Substitutions in a minibinder against a winged helix-turn-helix regulator

The target was a winged helix-turn-helix transcriptional regulator from Desulfovibrionaceae.

Target sequence: MPFQVDEYIFDHLAALERMVGRALRSRLDPYDVRPGQIPVLRALQPTRTLSQKELLNTVPVEQPTLANTLRRMSRDGLISSRRRQDDRRTVLYALTEKGLQAHGVASAAQEDLRRVCEHGLTRNDLRYFRKILSQMTQHIEKDLNEPALFLADVVDTPRS

Starting binder sequence: MVDREELVREFKEFYDKYLKNSKKVTDEDRERARIFLRIIESSPDEDLELFYNSFKYLERAISDN

In silico complex, binder last:
Amino acid sequence: MPFQVDEYIFDHLAALERMVGRALRSRLDPYDVRPGQIPVLRALQPTRTLSQKELLNTVPVEQPTLANTLRRMSRDGLISSRRRQDDRRTVLYALTEKGLQAHGVASAAQEDLRRVCEHGLTRNDLRYFRKILSQMTQHIEKDLNEPALFLADVVDTPRS
Amino acid sequence: MVDREELVREFKEFYDKYLKNSKKVTDEDRERARIFLRIIESSPDEDLELFYNSFKYLERAISDN
């Protein structure tokens, strides 16, 4: 069969990410919830208290981005902070009542978007898709840690 | 329409089942859960749907673990 222009999977992933982001923003904007807040809202949940270190281990962002997000969320009254009694260098975060409202908005928006995206797809389709994404992520993680290993395998002798 | 008394009952059952005696849950997390319950009990009716959404997200997250 002839080569088709749309066979590069990463163009498809980029397009999907943009469309999901637009659809999510359209659901969140009327309630002044920002997509960048969602990972923090999800990590804290209604019932958790977490440090910035614990949040950094949970949310997929770099430390400066997380620190800025936490600062803005605290300024806007979505989270509260306190110093831990046994280590006053550690700041602990939890959702305020306003933060719980934002969490509820985000939860509803994500569930609705999930239903839209999954329309007509089977549970097996979704399970297999998650498996593929996970495998690709693992391959990229390995490459980022050992990029010369892949080049050596193609060009020259393998490295142990 | 979210019914406050039903939401309170459901959250108390969830608390007793998953949080009250769990070794995976800290005492601070238990206190946060009690604060959330008090917020549900005292909030305006118009906010109950948001807190219901937050509770159902939490319930799925813990039940899947």

All structures and binding effects described here were computed rather than measured.

1. N53Y replaced an asparagine in binder helix 3 that lay against target G104. This variant was predicted to bind more strongly than the starting design and became the parent. The tyrosine reached target S107, A108 and E111, suggesting that its ring covered more of the target helix. Nearby, binder L50 gained contact with target G104, and binder Y57 lost contact with target S107.

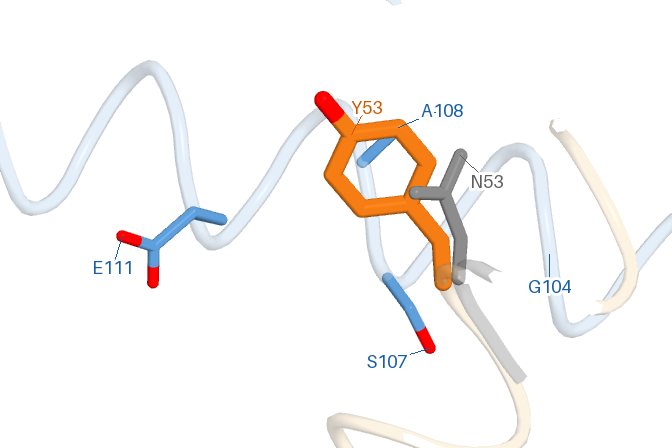
N53Y beside target G104, S107, A108 and E111, with the old side chain gray, the new one orange and target residues blue. Here and below, any dashes link polar atoms that lie close in one sampled model; the description keeps to bonds found in a majority of the models.

2. E28H replaced a helix 2 glutamate that touched target T49 and formed a salt bridge with target R82. Predicted binding was impaired, and the parent was kept. The histidine touched both residues and hydrogen-bonded to R82, but this bond probably did not make up for the lost charge pairing.

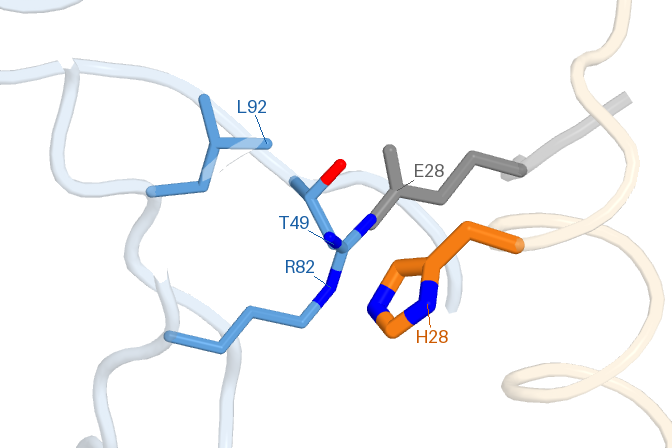
E28H with target T49, R82 and L92.

3. F51R replaced a helix 3 phenylalanine that rested on target L100 and Q101. Computationally, this binder compared very unfavorably with the parent and was dropped. No reliable bound arrangement emerged, plausibly because a charged group was poorly suited to the hydrophobic surface of L100.

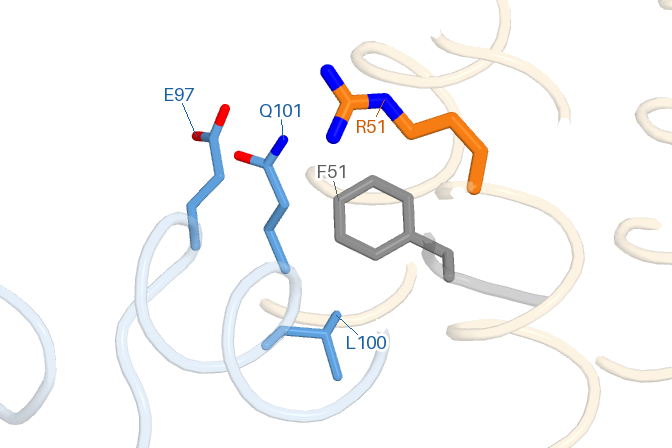
F51R with target E97, L100 and Q101.

4. F36L changed the helix 2 phenylalanine that contacted target P46 and L100. The modelled interface bound far worse, so F36 stayed. The binder could not be placed with confidence. Leucine is also hydrophobic, which suggested that the size or flat shape of the ring mattered.

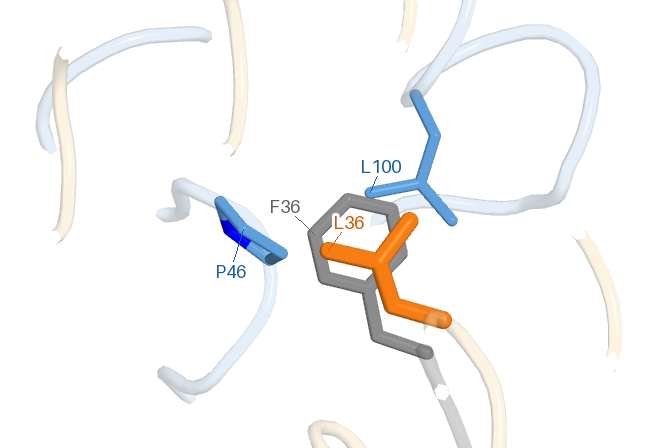
F36L with target P46 and L100.

5. F36W put a larger ring at the same position, facing target P46 and L100. Under this substitution, predicted affinity fell sharply, and the parent was retained. The binding mode was uncertain. Aromatic character alone was apparently insufficient, and the indole may have been too large for the space.

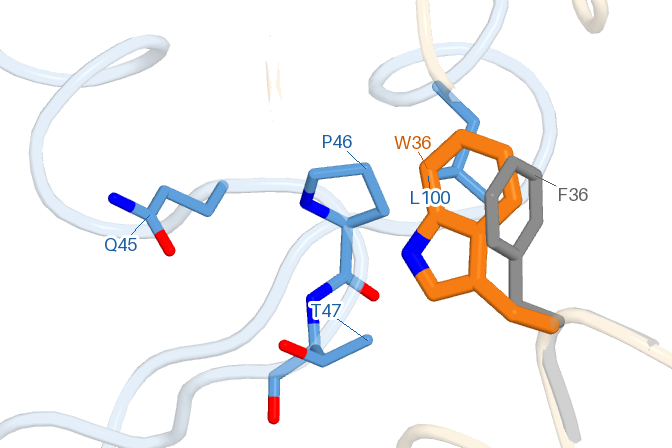
F36W laid onto the parent's pose, with target Q45, P46, T47 and L100.

6. F36I exchanged the ring contacting target P46 and L100 for a β-branched side chain. This binder was predicted to bind much more weakly than the parent and was set aside. It too lacked a dependable pose. Together, the three replacements pointed to a site that closely fitted the shape of phenylalanine.

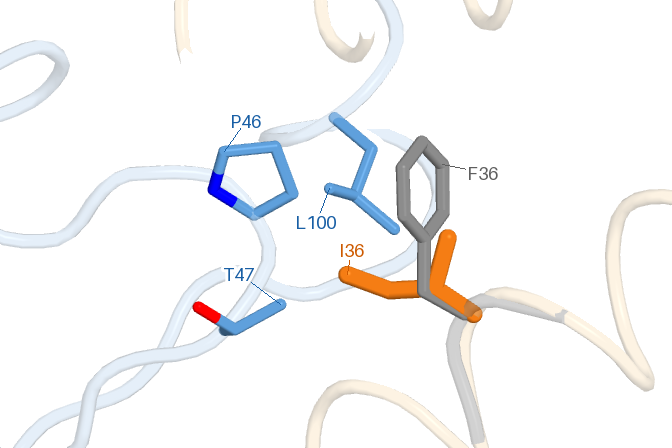
F36I laid onto the parent's pose, with target P46, T47 and L100.

7. L50F enlarged a helix 3 leucine that touched target G104 and V105. Predicted binding was essentially unchanged, and leucine was kept. The phenylalanine preserved both contacts and also reached target Y31 and A108. There appeared to be room for a ring, although the added contacts brought no evident benefit.

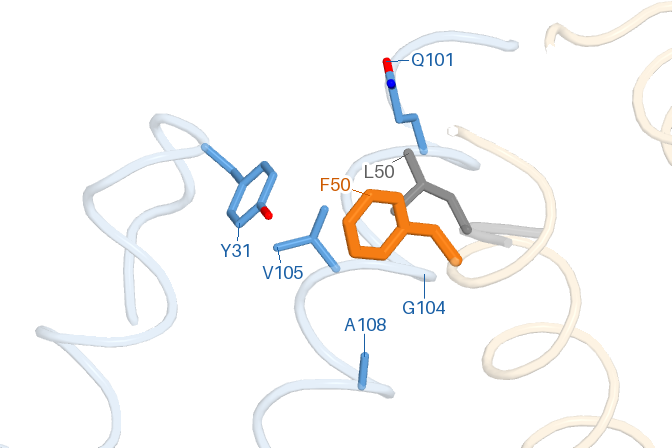
L50F with target Y31, Q101, G104, V105 and A108.

8. F51T put a small polar residue in place of the ring lying against target L100 and Q101. In the calculations, the variant bound less favorably than the parent and was not carried forward. The threonine made no consistent contact with the target, probably because it was too short to span the gap.

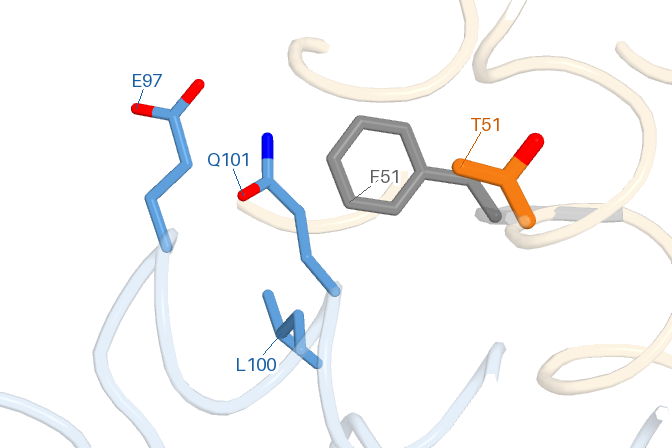
F51T with target E97, L100 and Q101.

9. R32W replaced a helix 2 arginine that lay along target T47, T49 and A94 and hydrogen-bonded to the backbone of target L95. The interface was predicted to bind far worse, and the parent stood. No well-defined complex was obtained. The rigid indole may have been unable to fit there while reaching the backbone.

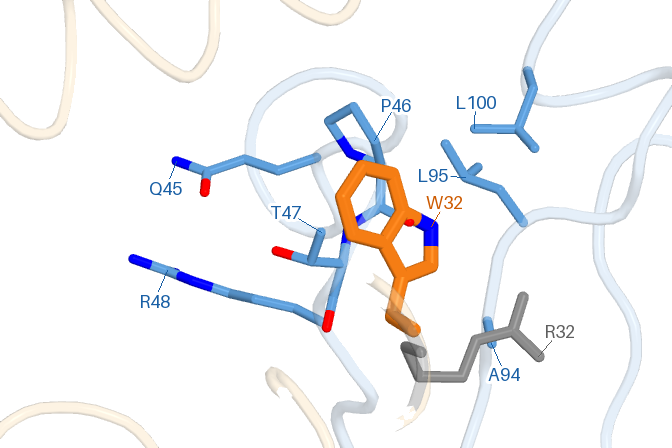
R32W laid onto the parent's pose, with target residues including T47, A94 and L95.

10. Y53L replaced the tyrosine adopted earlier, which covered target S107, A108 and E111. Computed affinity moved downward, so Y53 remained. The leucine touched only A108, consistent with the idea that tyrosine helped through its broader reach along the target helix.

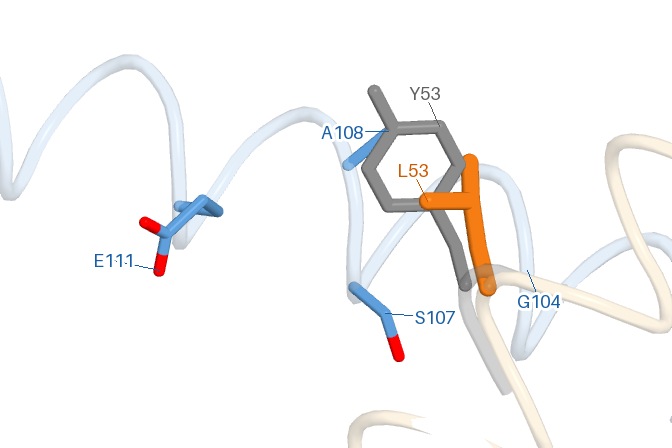
Y53L with target G104, S107, A108 and E111.

11. R32L put a nonpolar side chain where arginine contacted target T47, T49 and A94 and bonded to the L95 backbone. This binder was expected to bind far more weakly than the parent and was discarded. Its position on the target was unresolved. A leucine side chain cannot form the hydrogen bond, which likely contributed to the loss.

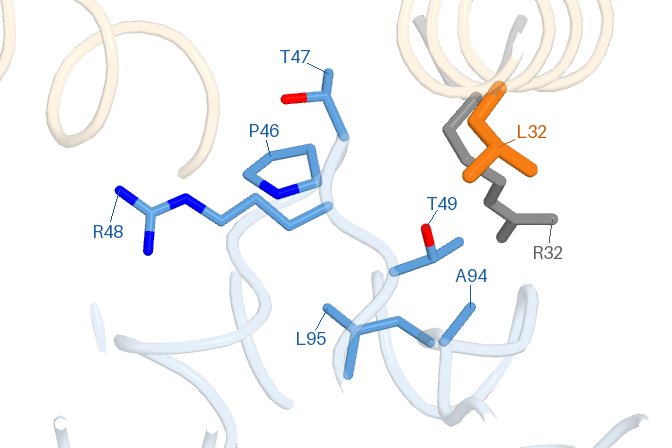
R32L laid onto the parent's pose, with target residues including T47, T49, A94 and L95.

12. R32Q substituted a neutral amide for the same arginine, the partner of the target L95 backbone. Predicted binding improved, and this variant became the parent. The glutamine kept that hydrogen bond and the contacts with target T47 and A94, implying that a slender, flexible donor mattered more than positive charge. Binder F11 and L19, in helix 1, now reached T47, while binder E28 gained contact with target L92 and lost its salt bridge to target R82.

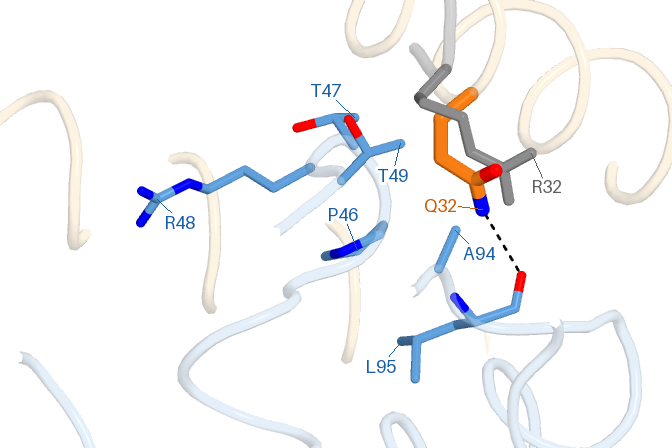
R32Q with target P46, T47, R48, T49, A94 and L95.

13. L50F was made again in the new parent, where the leucine touched target Q101, G104 and V105. Computationally, the variant bound comparably to the parent and was not adopted. The ring traded Q101 for target Y31. Binder L19 lost contact with target T47, and binder R60 lost a salt bridge to target E111. These changes may have been minor or offsetting.

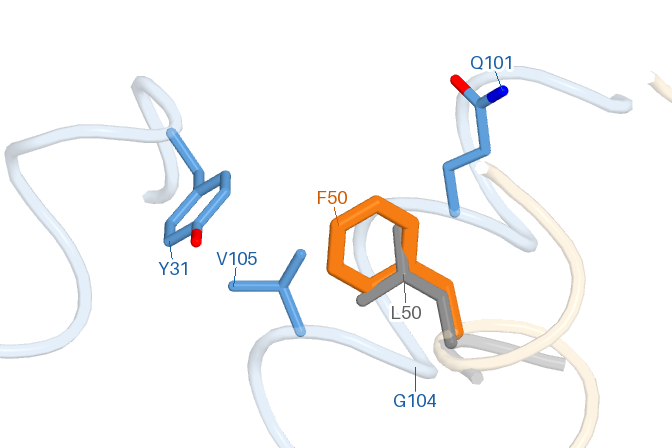
L50F with target Y31, Q101, G104 and V105.

14. Y57W replaced a helix 3 tyrosine that sat against target R42 and H103. The modelled interface bound about as well as before, and tyrosine was retained. The tryptophan instead contacted target S107 and Q110 and hydrogen-bonded to the S107 backbone, apparently exchanging one set of interactions for another of similar value.

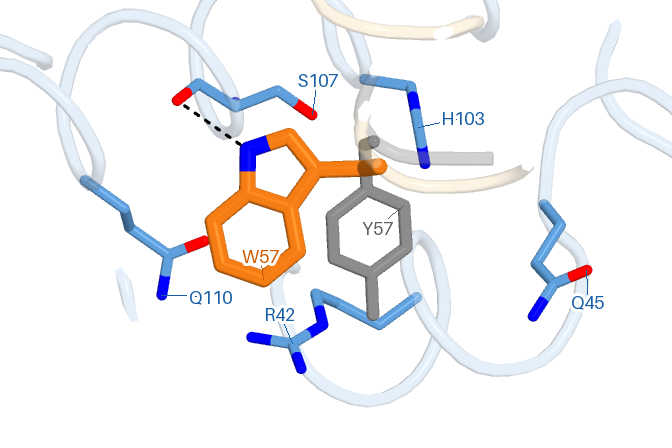
Y57W with target R42, Q45, H103, S107 and Q110.

15. F51L placed a smaller hydrophobic residue where phenylalanine met target L100 and Q101. Under this substitution, predicted affinity declined, and F51 stayed. The leucine only grazed L100, and binder L50 lost contact with Q101. Taken with the arginine and threonine results, this suggested that the position needed both nonpolar character and the reach of a ring.

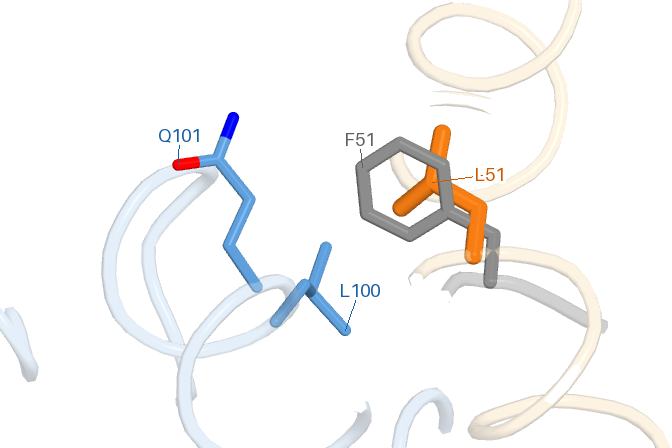
F51L with target L100 and Q101.

16. I39E replaced a helix 2 isoleucine that leaned on target E97. This binder was predicted to bind much more weakly than the parent and was dropped. No trustworthy pose was found. Repulsion between the new glutamate and E97 was a likely cause, although the loss of nonpolar packing could also have contributed.

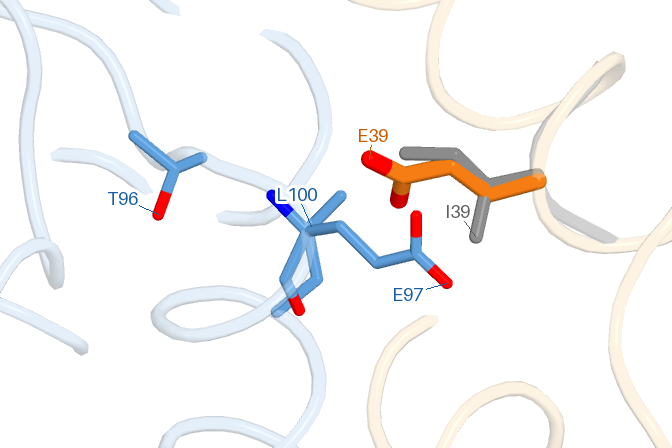
I39E laid onto the parent's pose, with target T96, E97 and L100.

17. L50T shortened the side chain that touched target Q101, G104 and V105. Computed binding was impaired, and the parent was kept. The threonine still met Q101 and G104 but not V105. Leucine and phenylalanine had both reached this valine, so that hydrophobic contact probably mattered.

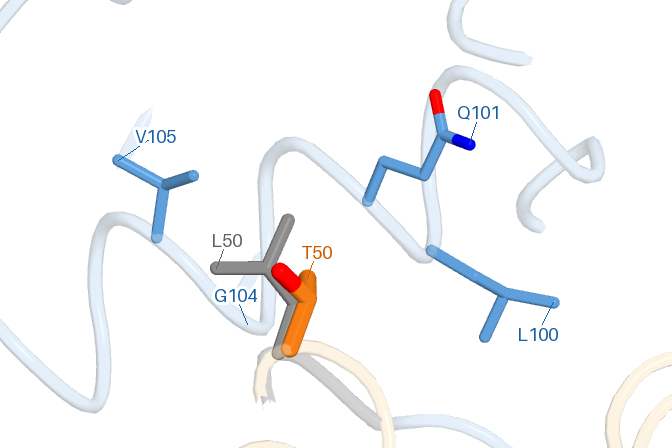
L50T with target L100, Q101, G104 and V105.

18. E28D shortened the helix 2 acid, which in this parent touched target T49 and L92. In the calculations, the variant bound more favorably than the parent and replaced it. The aspartate kept both contacts, added one with target Q85, and formed backbone-mediated hydrogen bonds with target R82 and Q85. Binder E31 also gained a hydrogen bond to Q85, and binder Q32 gained one to R82. The shorter side chain may have let helix 2 settle closer to this strand and loop.

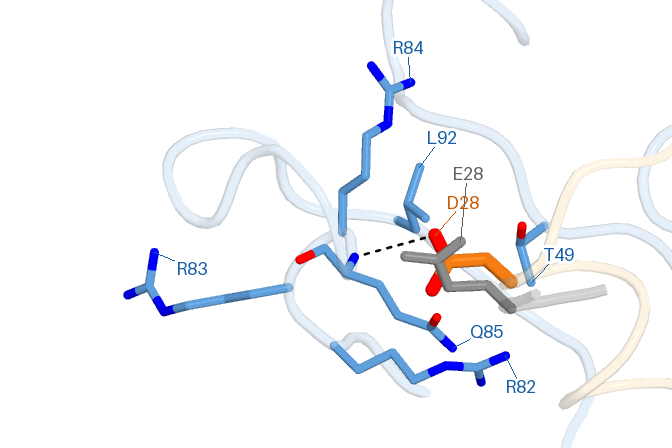
E28D with target T49, R82, R83, R84, Q85 and L92.

The best design carried E28D/R32Q/N53Y. It was predicted to bind far better than the starting design, and its interface was modelled with confidence.

Final binder sequence: MVDREELVREFKEFYDKYLKNSKKVTDDDREQARIFLRIIESSPDEDLELFYYSFKYLERAISDN

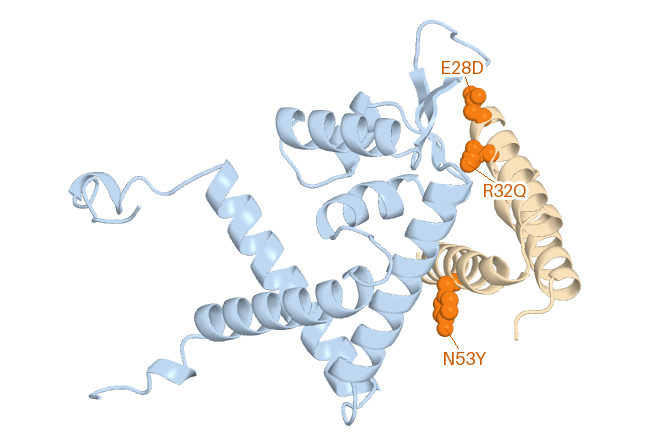
The final complex, with the target pale blue, the binder pale orange and the E28D/R32Q/N53Y side chains as orange spheres.

Overall, the predictions favored an interface carried by binder helices 2 and 3, with phenylalanines at positions 36 and 51 against target P46, L100 and Q101. Binder position 32 did best with a flexible hydrogen-bond donor for the target L95 backbone, glutamine ahead of arginine. Aspartate was preferred at 28, near target R82 and Q85, and tyrosine at 53, over target A108. There was more latitude at 50, where leucine or phenylalanine reached target V105, and at 57, which accepted tyrosine or tryptophan.

The predictions disfavored every tested replacement of binder F36 or F51, tryptophan or leucine at 32, and glutamate in place of I39 beside target E97. Histidine at 28, threonine at 50 and leucine in place of Y53 also lowered predicted affinity. Added contacts alone did not ensure a gain; the fit of each side chain's shape and chemistry to its site appeared to matter more.